The target was a PIN domain nuclease from unclassified Syntrophobacterales, possibly one domain of a larger protein. The site was a largely helical surface with adjoining loops, and the binder was a nanobody.

Target sequence: MIAVDTNILVRYAVKDDRRQTLLATNFLASHQCYVLKTVLLELIWVLSSPLGYQLGRAMVVGRVRHILGLPTVAMEEALQAAQALDWYLGLVQSCRLNQILTNDSGY

Starting nanobody: QVQLVESGGGLAQAGGSLRLSCAASGRTDGILAMAWFRQPPGKEREFVAAGLSASGITYYADSVKGRFTISRDNAKNTVYLQMNSLKPEDTAVYYCAAIRYDSLGDGYEFDYWGQGTQVTVSS

Co-folded model of the target and the binder:
Amino acid sequence: MIAVDTNILVRYAVKDDRRQTLLATNFLASHQCYVLKTVLLELIWVLSSPLGYQLGRAMVVGRVRHILGLPTVAMEEALQAAQALDWYLGLVQSCRLNQILTNDSGY
Amino acid sequence: QVQLVESGGGLAQAGGSLRLSCAASGRTDGILAMAWFRQPPGKEREFVAAGLSASGITYYADSVKGRFTISRDNAKNTVYLQMNSLKPEDTAVYYCAAIRYDSLGDGYEFDYWGQGTQVTVSS
């Protein structure tokens, strides 16, 4: 299982360069990939930021959920990550994005 | 609280080089990205460069690509901007900025800003 870096996920999610998209797609199809919480937060920032791709929240969550649903991709603390994405969409009031980096032991 | 302190600004001639530093202190363990912005005289503040903490991915404004390099020393919580082939158009107050992961989703791009350091490039 390989910890995947943010750049591979960005290339897969955005598909703005044909060669890099093909490399990222093949990488995600060929390896058992692990997404760390810090990488998830960096991906969300790159997709949403005016310095990045300026995608709206629904588009960001859609692209992230697609990646996390790939059969070769596992997410660090997947249930917490899913709840954080629901919060980001405004569906729930708990488990903000920043909570996925902290132990929930006394927050 | 994150405090950011810039240094390294000054006077340079066109074609010269300067290196800016930005030291972060306080709650630095949660910094997602650090960046440089600049405000030229009489103009709006504009993006220069940014670096992500975990991945090390960097972003540059088109006007500085190939001339400026952002780098980071994680042990010192310090980000650098190496500015080569300086032009008079690079004259500006340069600001260091940071965003923490706990501000993501709250509508803020960068929460923390330094005081700025003046860079002046003469012909």

Residues are numbered sequentially along each chain, not by an antibody scheme. All structures and effects on binding came from computational prediction, and none was measured.

At the start, the nanobody's CDR2 lay against the target's T6, N7, E42, W45 and V46, while CDR3 reached L41, W45, L97, N98 and their neighbours. From CDR1, L32 touched the target's L41 and W45, and framework residue F47 met its L51. The starting design served as the initial running best.

The first design changed L to W at position 52 and S to D at position 55, both in CDR2, and ranked far lower. The binder's L52 had rested on the target's E42 and W45, while S55 hydrogen-bonded to E42. No reliable pose emerged, but tryptophan may have been too bulky, and aspartate could have repelled the glutamate.

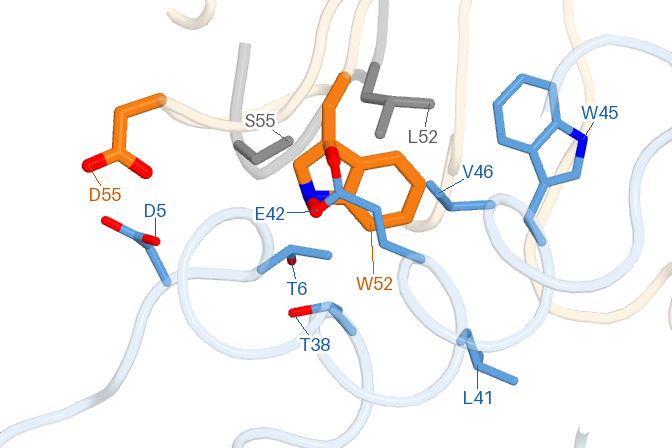
Substitutions at binder positions 52 and 55 near target E42 and W45, with old side chains gray, new ones orange and target residues blue. Dashes in these pictures mark polar contacts in a single prediction; some don't hold up in repeat predictions, and the text doesn't count them.

With Y to F at position 101 and L to Y at position 104, both in CDR3, predicted affinity was lower. The binder's Y101 had contacted the target's L41 and L101, and L104 had nestled among L41, I44, W45 and L97. The new arrangement was uncertain, so either the missing hydroxyl at 101 or crowding at 104 could have been responsible.

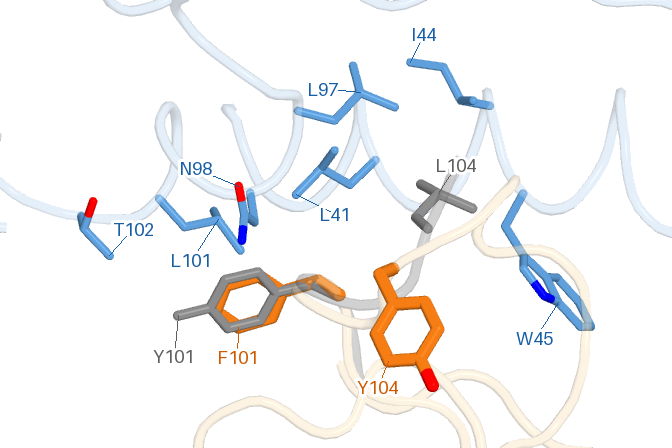
Substitutions at 101 and 104, overlaid on the earlier pose, near target L41, I44, W45 and L97.

Combining Y to T at position 101 with E to Y at position 109 was expected to reduce affinity. Threonine offered less surface to the target's leucines, and the CDR3 glutamate had hydrogen-bonded to the target's S49. Without a dependable pose, neither change could be singled out.

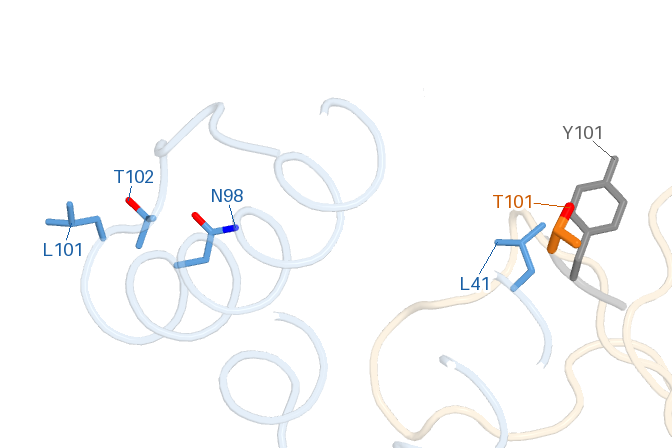
Y to T at 101 beside target L41 and L101.

The modelled interface deteriorated sharply with I to P at position 57 and Y to E at position 101. In CDR2, I57 had lain against the target's T6 and N7. The binder could not be placed with confidence; proline may have distorted the loop, and glutamate plausibly suited the leucines facing 101 poorly.

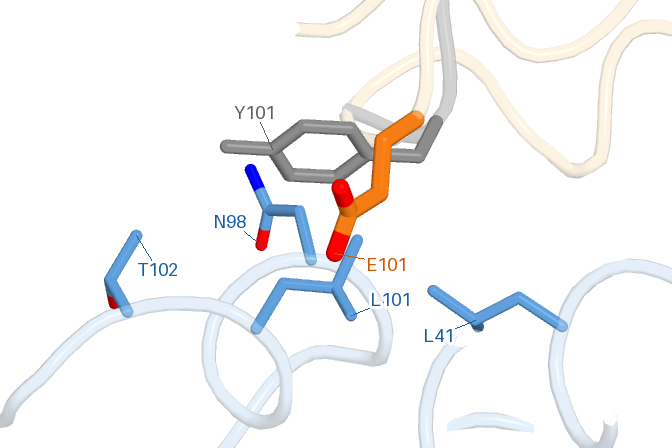
Y to E at 101, overlaid on the earlier pose, near target L41 and L101.

A design carrying D to E at position 102 and F to I at position 110 ranked much lower. These CDR3 residues had touched the target's N98 and its W45 and L51, respectively. No trustworthy pose resulted, though losing the ring at 110 seemed more disruptive than lengthening an acid.

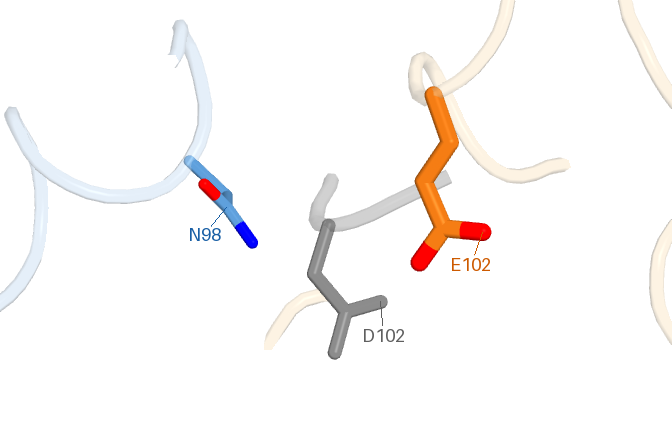
D to E at 102, overlaid on the earlier pose, beside target N98.

Substituting I to D at position 99 and Y to D at position 101 lowered predicted affinity. In CDR3, I99 had only grazed the target's W45. The pose was unresolved, but both substitutions put charge near nonpolar target residues, where shedding water would probably be costly.

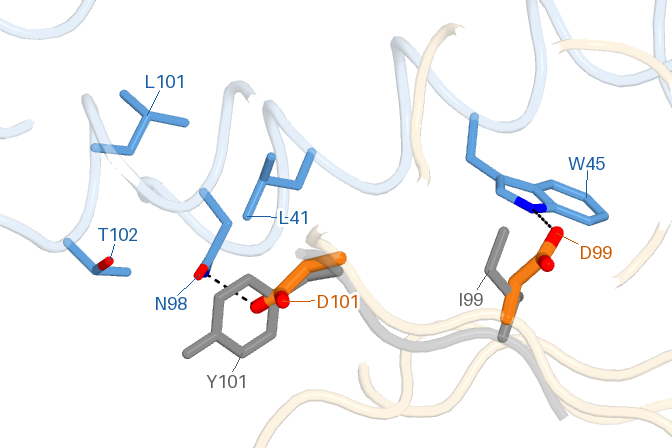
Aspartates at 99 and 101 near target L41, W45 and L101.

S to G at position 53, together with F to N at position 110, was expected to reduce affinity greatly. In CDR2, S53 had made only marginal contact with the target's E42. Glycine may have loosened the loop, and asparagine was a poor stand-in for a ring against the target's W45 and L51, although no firm pose showed this.

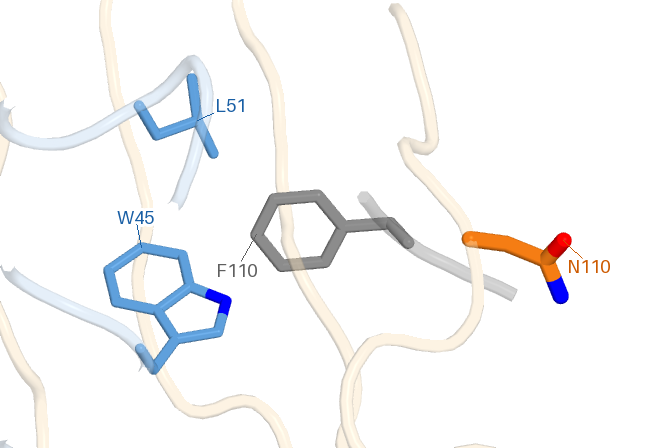
F to N at 110 beside target W45 and L51.

The next design paired Y to N at position 101 with D to H at position 102, and it ranked lower. It removed the ring from the target's L41 and L101 and altered the side chain facing N98. Its placement was unreliable, leaving lost hydrophobic contact as one possible explanation.

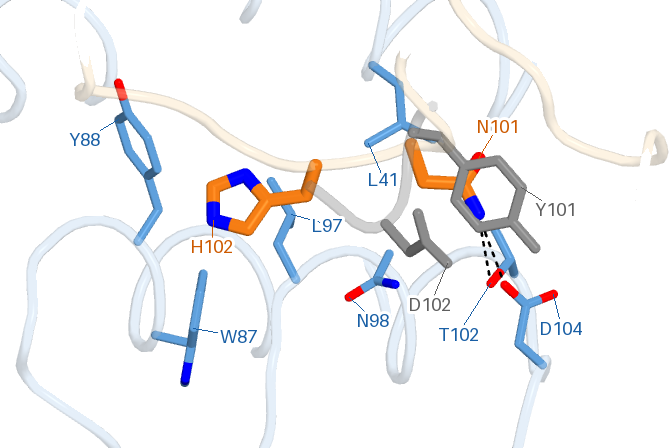
Substitutions at 101 and 102 near target L41, L97 and N98.

Predicted affinity fell steeply with S to D at position 55 and I to L at position 99, and no convincing pose was found. Aspartate at 55 had now appeared in two large losses, consistent with repulsion from the target's E42, though it was never tested alone.

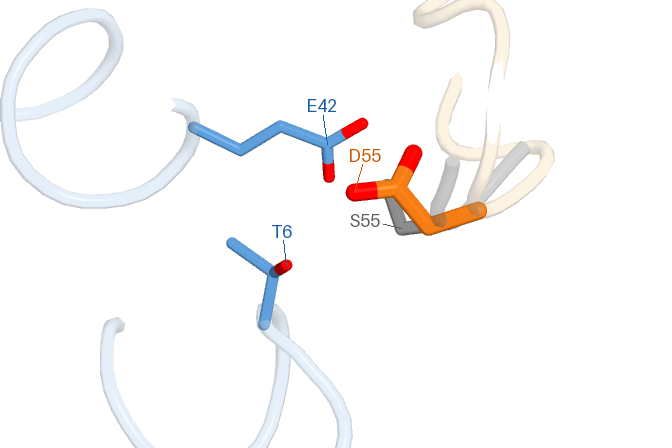
S to D at 55, overlaid on the earlier pose, near target T6 and E42.

D to Y at position 106, in CDR3, improved the modelled interface. The aspartate had merely brushed the target's R57, whereas tyrosine packed against W87 and hydrogen-bonded to R96. A ring with a polar tip apparently suited this mixed aromatic and charged patch. This design became the running best.

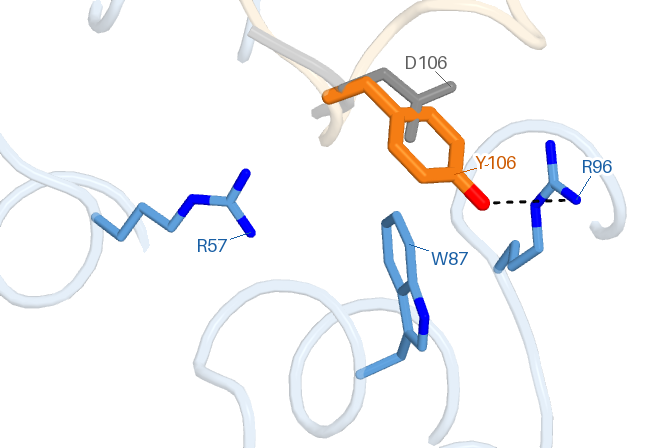
D to Y at 106 with target R57, W87 and R96.

L to Y at position 32 and F to T at position 110 gave a design that ranked far below the running best. Both original residues had leaned on the target's W45, and F110 also on L51. The pose was doubtful; tyrosine may have crowded the tryptophan while threonine left it exposed.

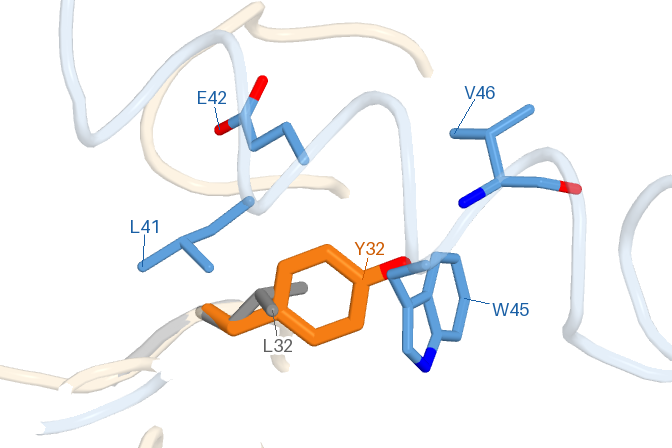
L to Y at 32, overlaid on the earlier pose, near target L41 and W45.

With Y to F at position 59 and D to E at position 102, predicted affinity was higher, and both were carried forward. In CDR2, Y59 had by then only skimmed the target's W45, V46 and L51, but phenylalanine settled against W45 and V46, perhaps because it had no hydroxyl to bury. The binder's E102 kept the contact with the target's N98 and added a backbone hydrogen bond. The credit could not be divided, but the result pointed toward isoleucine at 110 as the cause of the earlier loss involving E102.

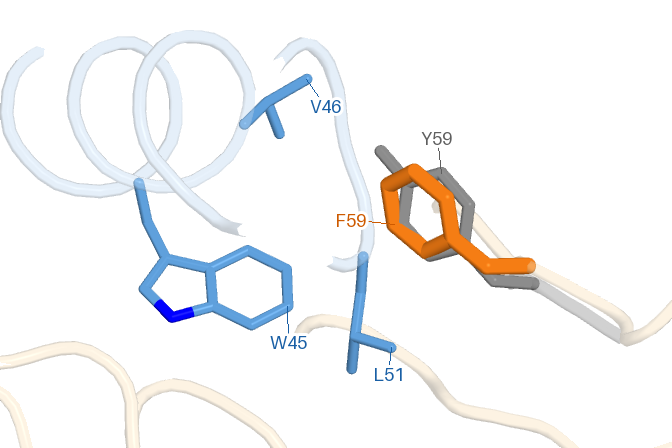
Y to F at 59 against target W45, V46 and L51.

R to L at position 100 and L to I at position 104, both in CDR3, ranked higher and joined the running best. Position 100 had no steady target contact before or after. Isoleucine at 104 kept the target's L41 and L97 but gave up I44 and W45. Elsewhere, the binder's Y101 gained the target's T38, and Y108 gained W45 and a hydrogen bond to S48, while Y106 lost its packing against R96. The gain may have come from the loop resettling.

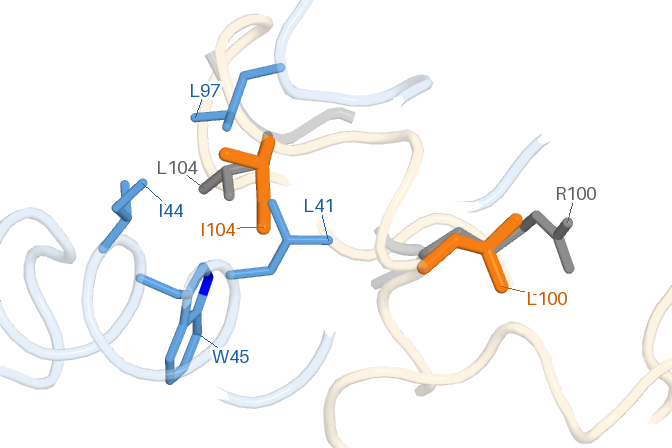
Substitutions at 100 and 104 near target L41, I44, W45 and L97.

Changing L to V at position 32 and G to A at position 105 made the modelled interface deteriorate badly. L32 had touched the target's W45, and the backbone of G105 had hydrogen-bonded to its R57. With no secure pose, the reasons were conjectural: valine may have fallen short, or alanine may have strained the CDR3 turn.

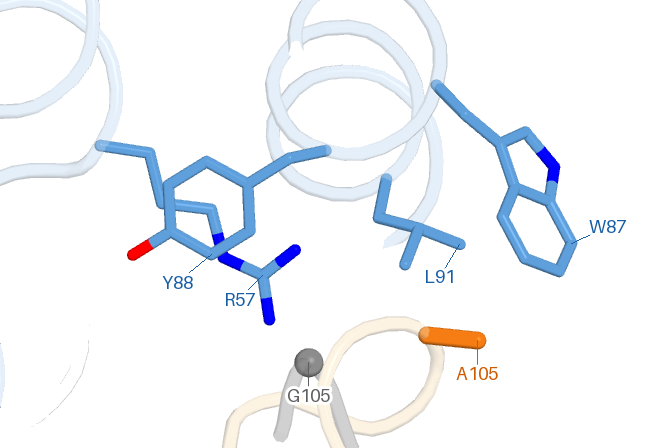
G to A at 105 near target R57, W87 and Y88.

A to L at position 54 and Y to F at position 108 were expected to enhance affinity, and both were kept. In CDR2, leucine preserved the backbone hydrogen bond to the target's E42 and added packing on T38, V39 and E42. F108 stayed against the target's S48, S49 and P50 but lost W45 and the hydrogen bond to S48. The binder's L52 also gained the target's V46, and F59 gained G52. Broader CDR2 packing was a plausible cause, though it was not isolated.

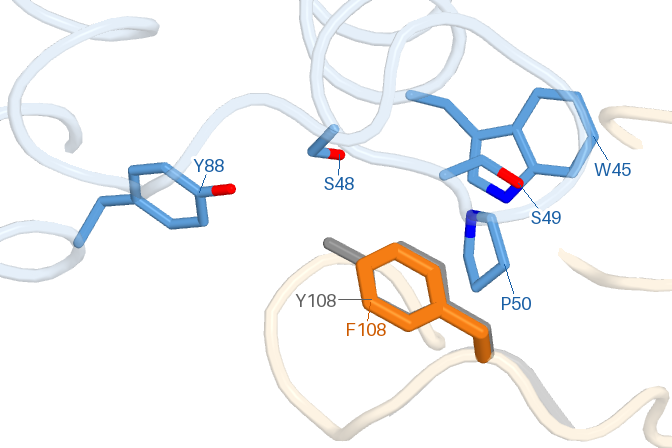
Y to F at 108 beside target W45, S48, S49 and P50.

The design with L to N at position 52 and Y to W at position 106 ranked much lower and had no credible pose. Asparagine replaced a nonpolar contact with the target's E42, W45 and V46, while tryptophan lacked the hydroxyl that may have bonded to R96.

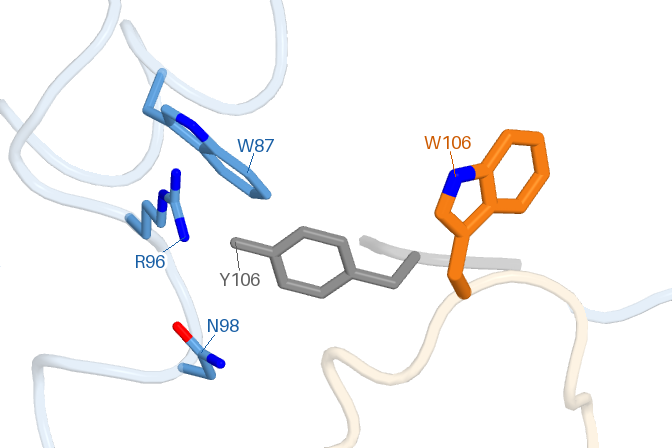
Y to W at 106, overlaid on the earlier pose, near target W87 and R96.

Predicted affinity was far lower with L to F at position 32 and F to N at position 59. L32 had met the target's W45, and F59 had covered W45, V46, L51 and G52. The pose was again uncertain, but crowding at 32 or lost hydrophobic cover at 59 could have explained it.

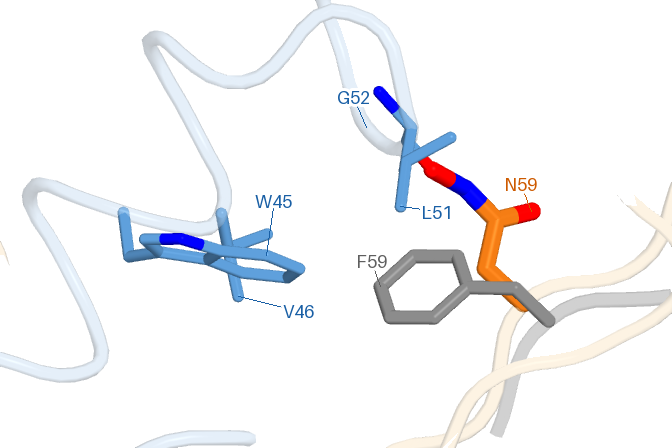
F to N at 59 near target W45, V46, L51 and G52.

L to Q at position 52, with Y to W at position 106, caused a large deterioration of the modelled interface and left the placement unclear. Glutamine, like asparagine, put an amide beside the target's W45 and V46. Because both designs also carried tryptophan at 106, neither position could be blamed alone.

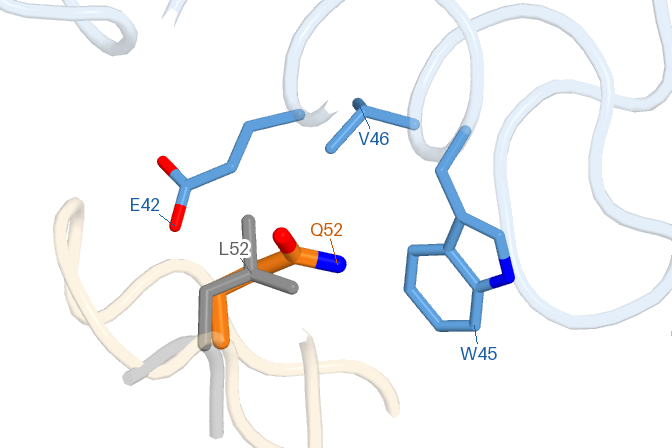
L to Q at 52 beside target E42, W45 and V46.

The overall best was the design that introduced L54 and F108, which also carried F59, L100, E102, I104 and Y106. It ranked far higher than the start and had a confidently predicted interface.

Final nanobody: QVQLVESGGGLAQAGGSLRLSCAASGRTDGILAMAWFRQPPGKEREFVAAGLSLSGITFYADSVKGRFTISRDNAKNTVYLQMNSLKPEDTAVYYCAAILYESIGYGFEFDYWGQGTQVTVSS

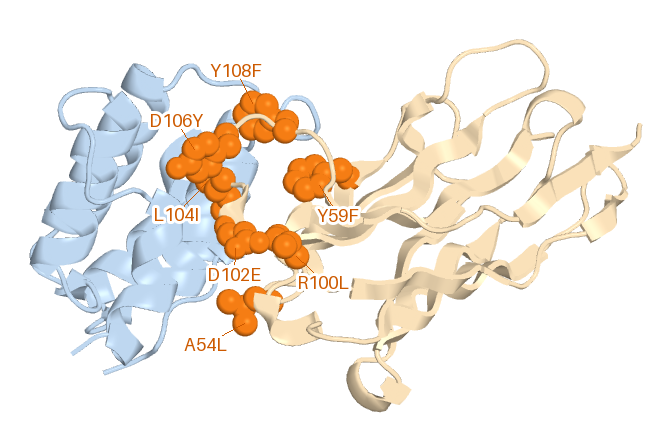
The final complex, with the target pale blue, the binder pale orange and side chains differing from the start as orange spheres.

The predictions favored nonpolar cover for the target's W45, V46 and L51, supplied by the binder's L32, L52, F59 and F110. They favored leucine at 54 with a small hydrogen-bonding serine at 55 beside the target's E42, tyrosine at 101 and an aliphatic residue at 104 against L41, and a ring at 108 along S48 to P50. The backbones of the binder's E102 and G105 bonded to the target's N98 and R57. Tyrosine at 106, reaching the target's W87 and R96, was the only substitution whose benefit was isolated.

The remaining evidence came from paired substitutions, so the cautions are tentative. The predictions argued against an acid at 55, amides at 52 or 59, added bulk at 52, 104, 105 or 106, resizing L32, and replacing Y101 or F110.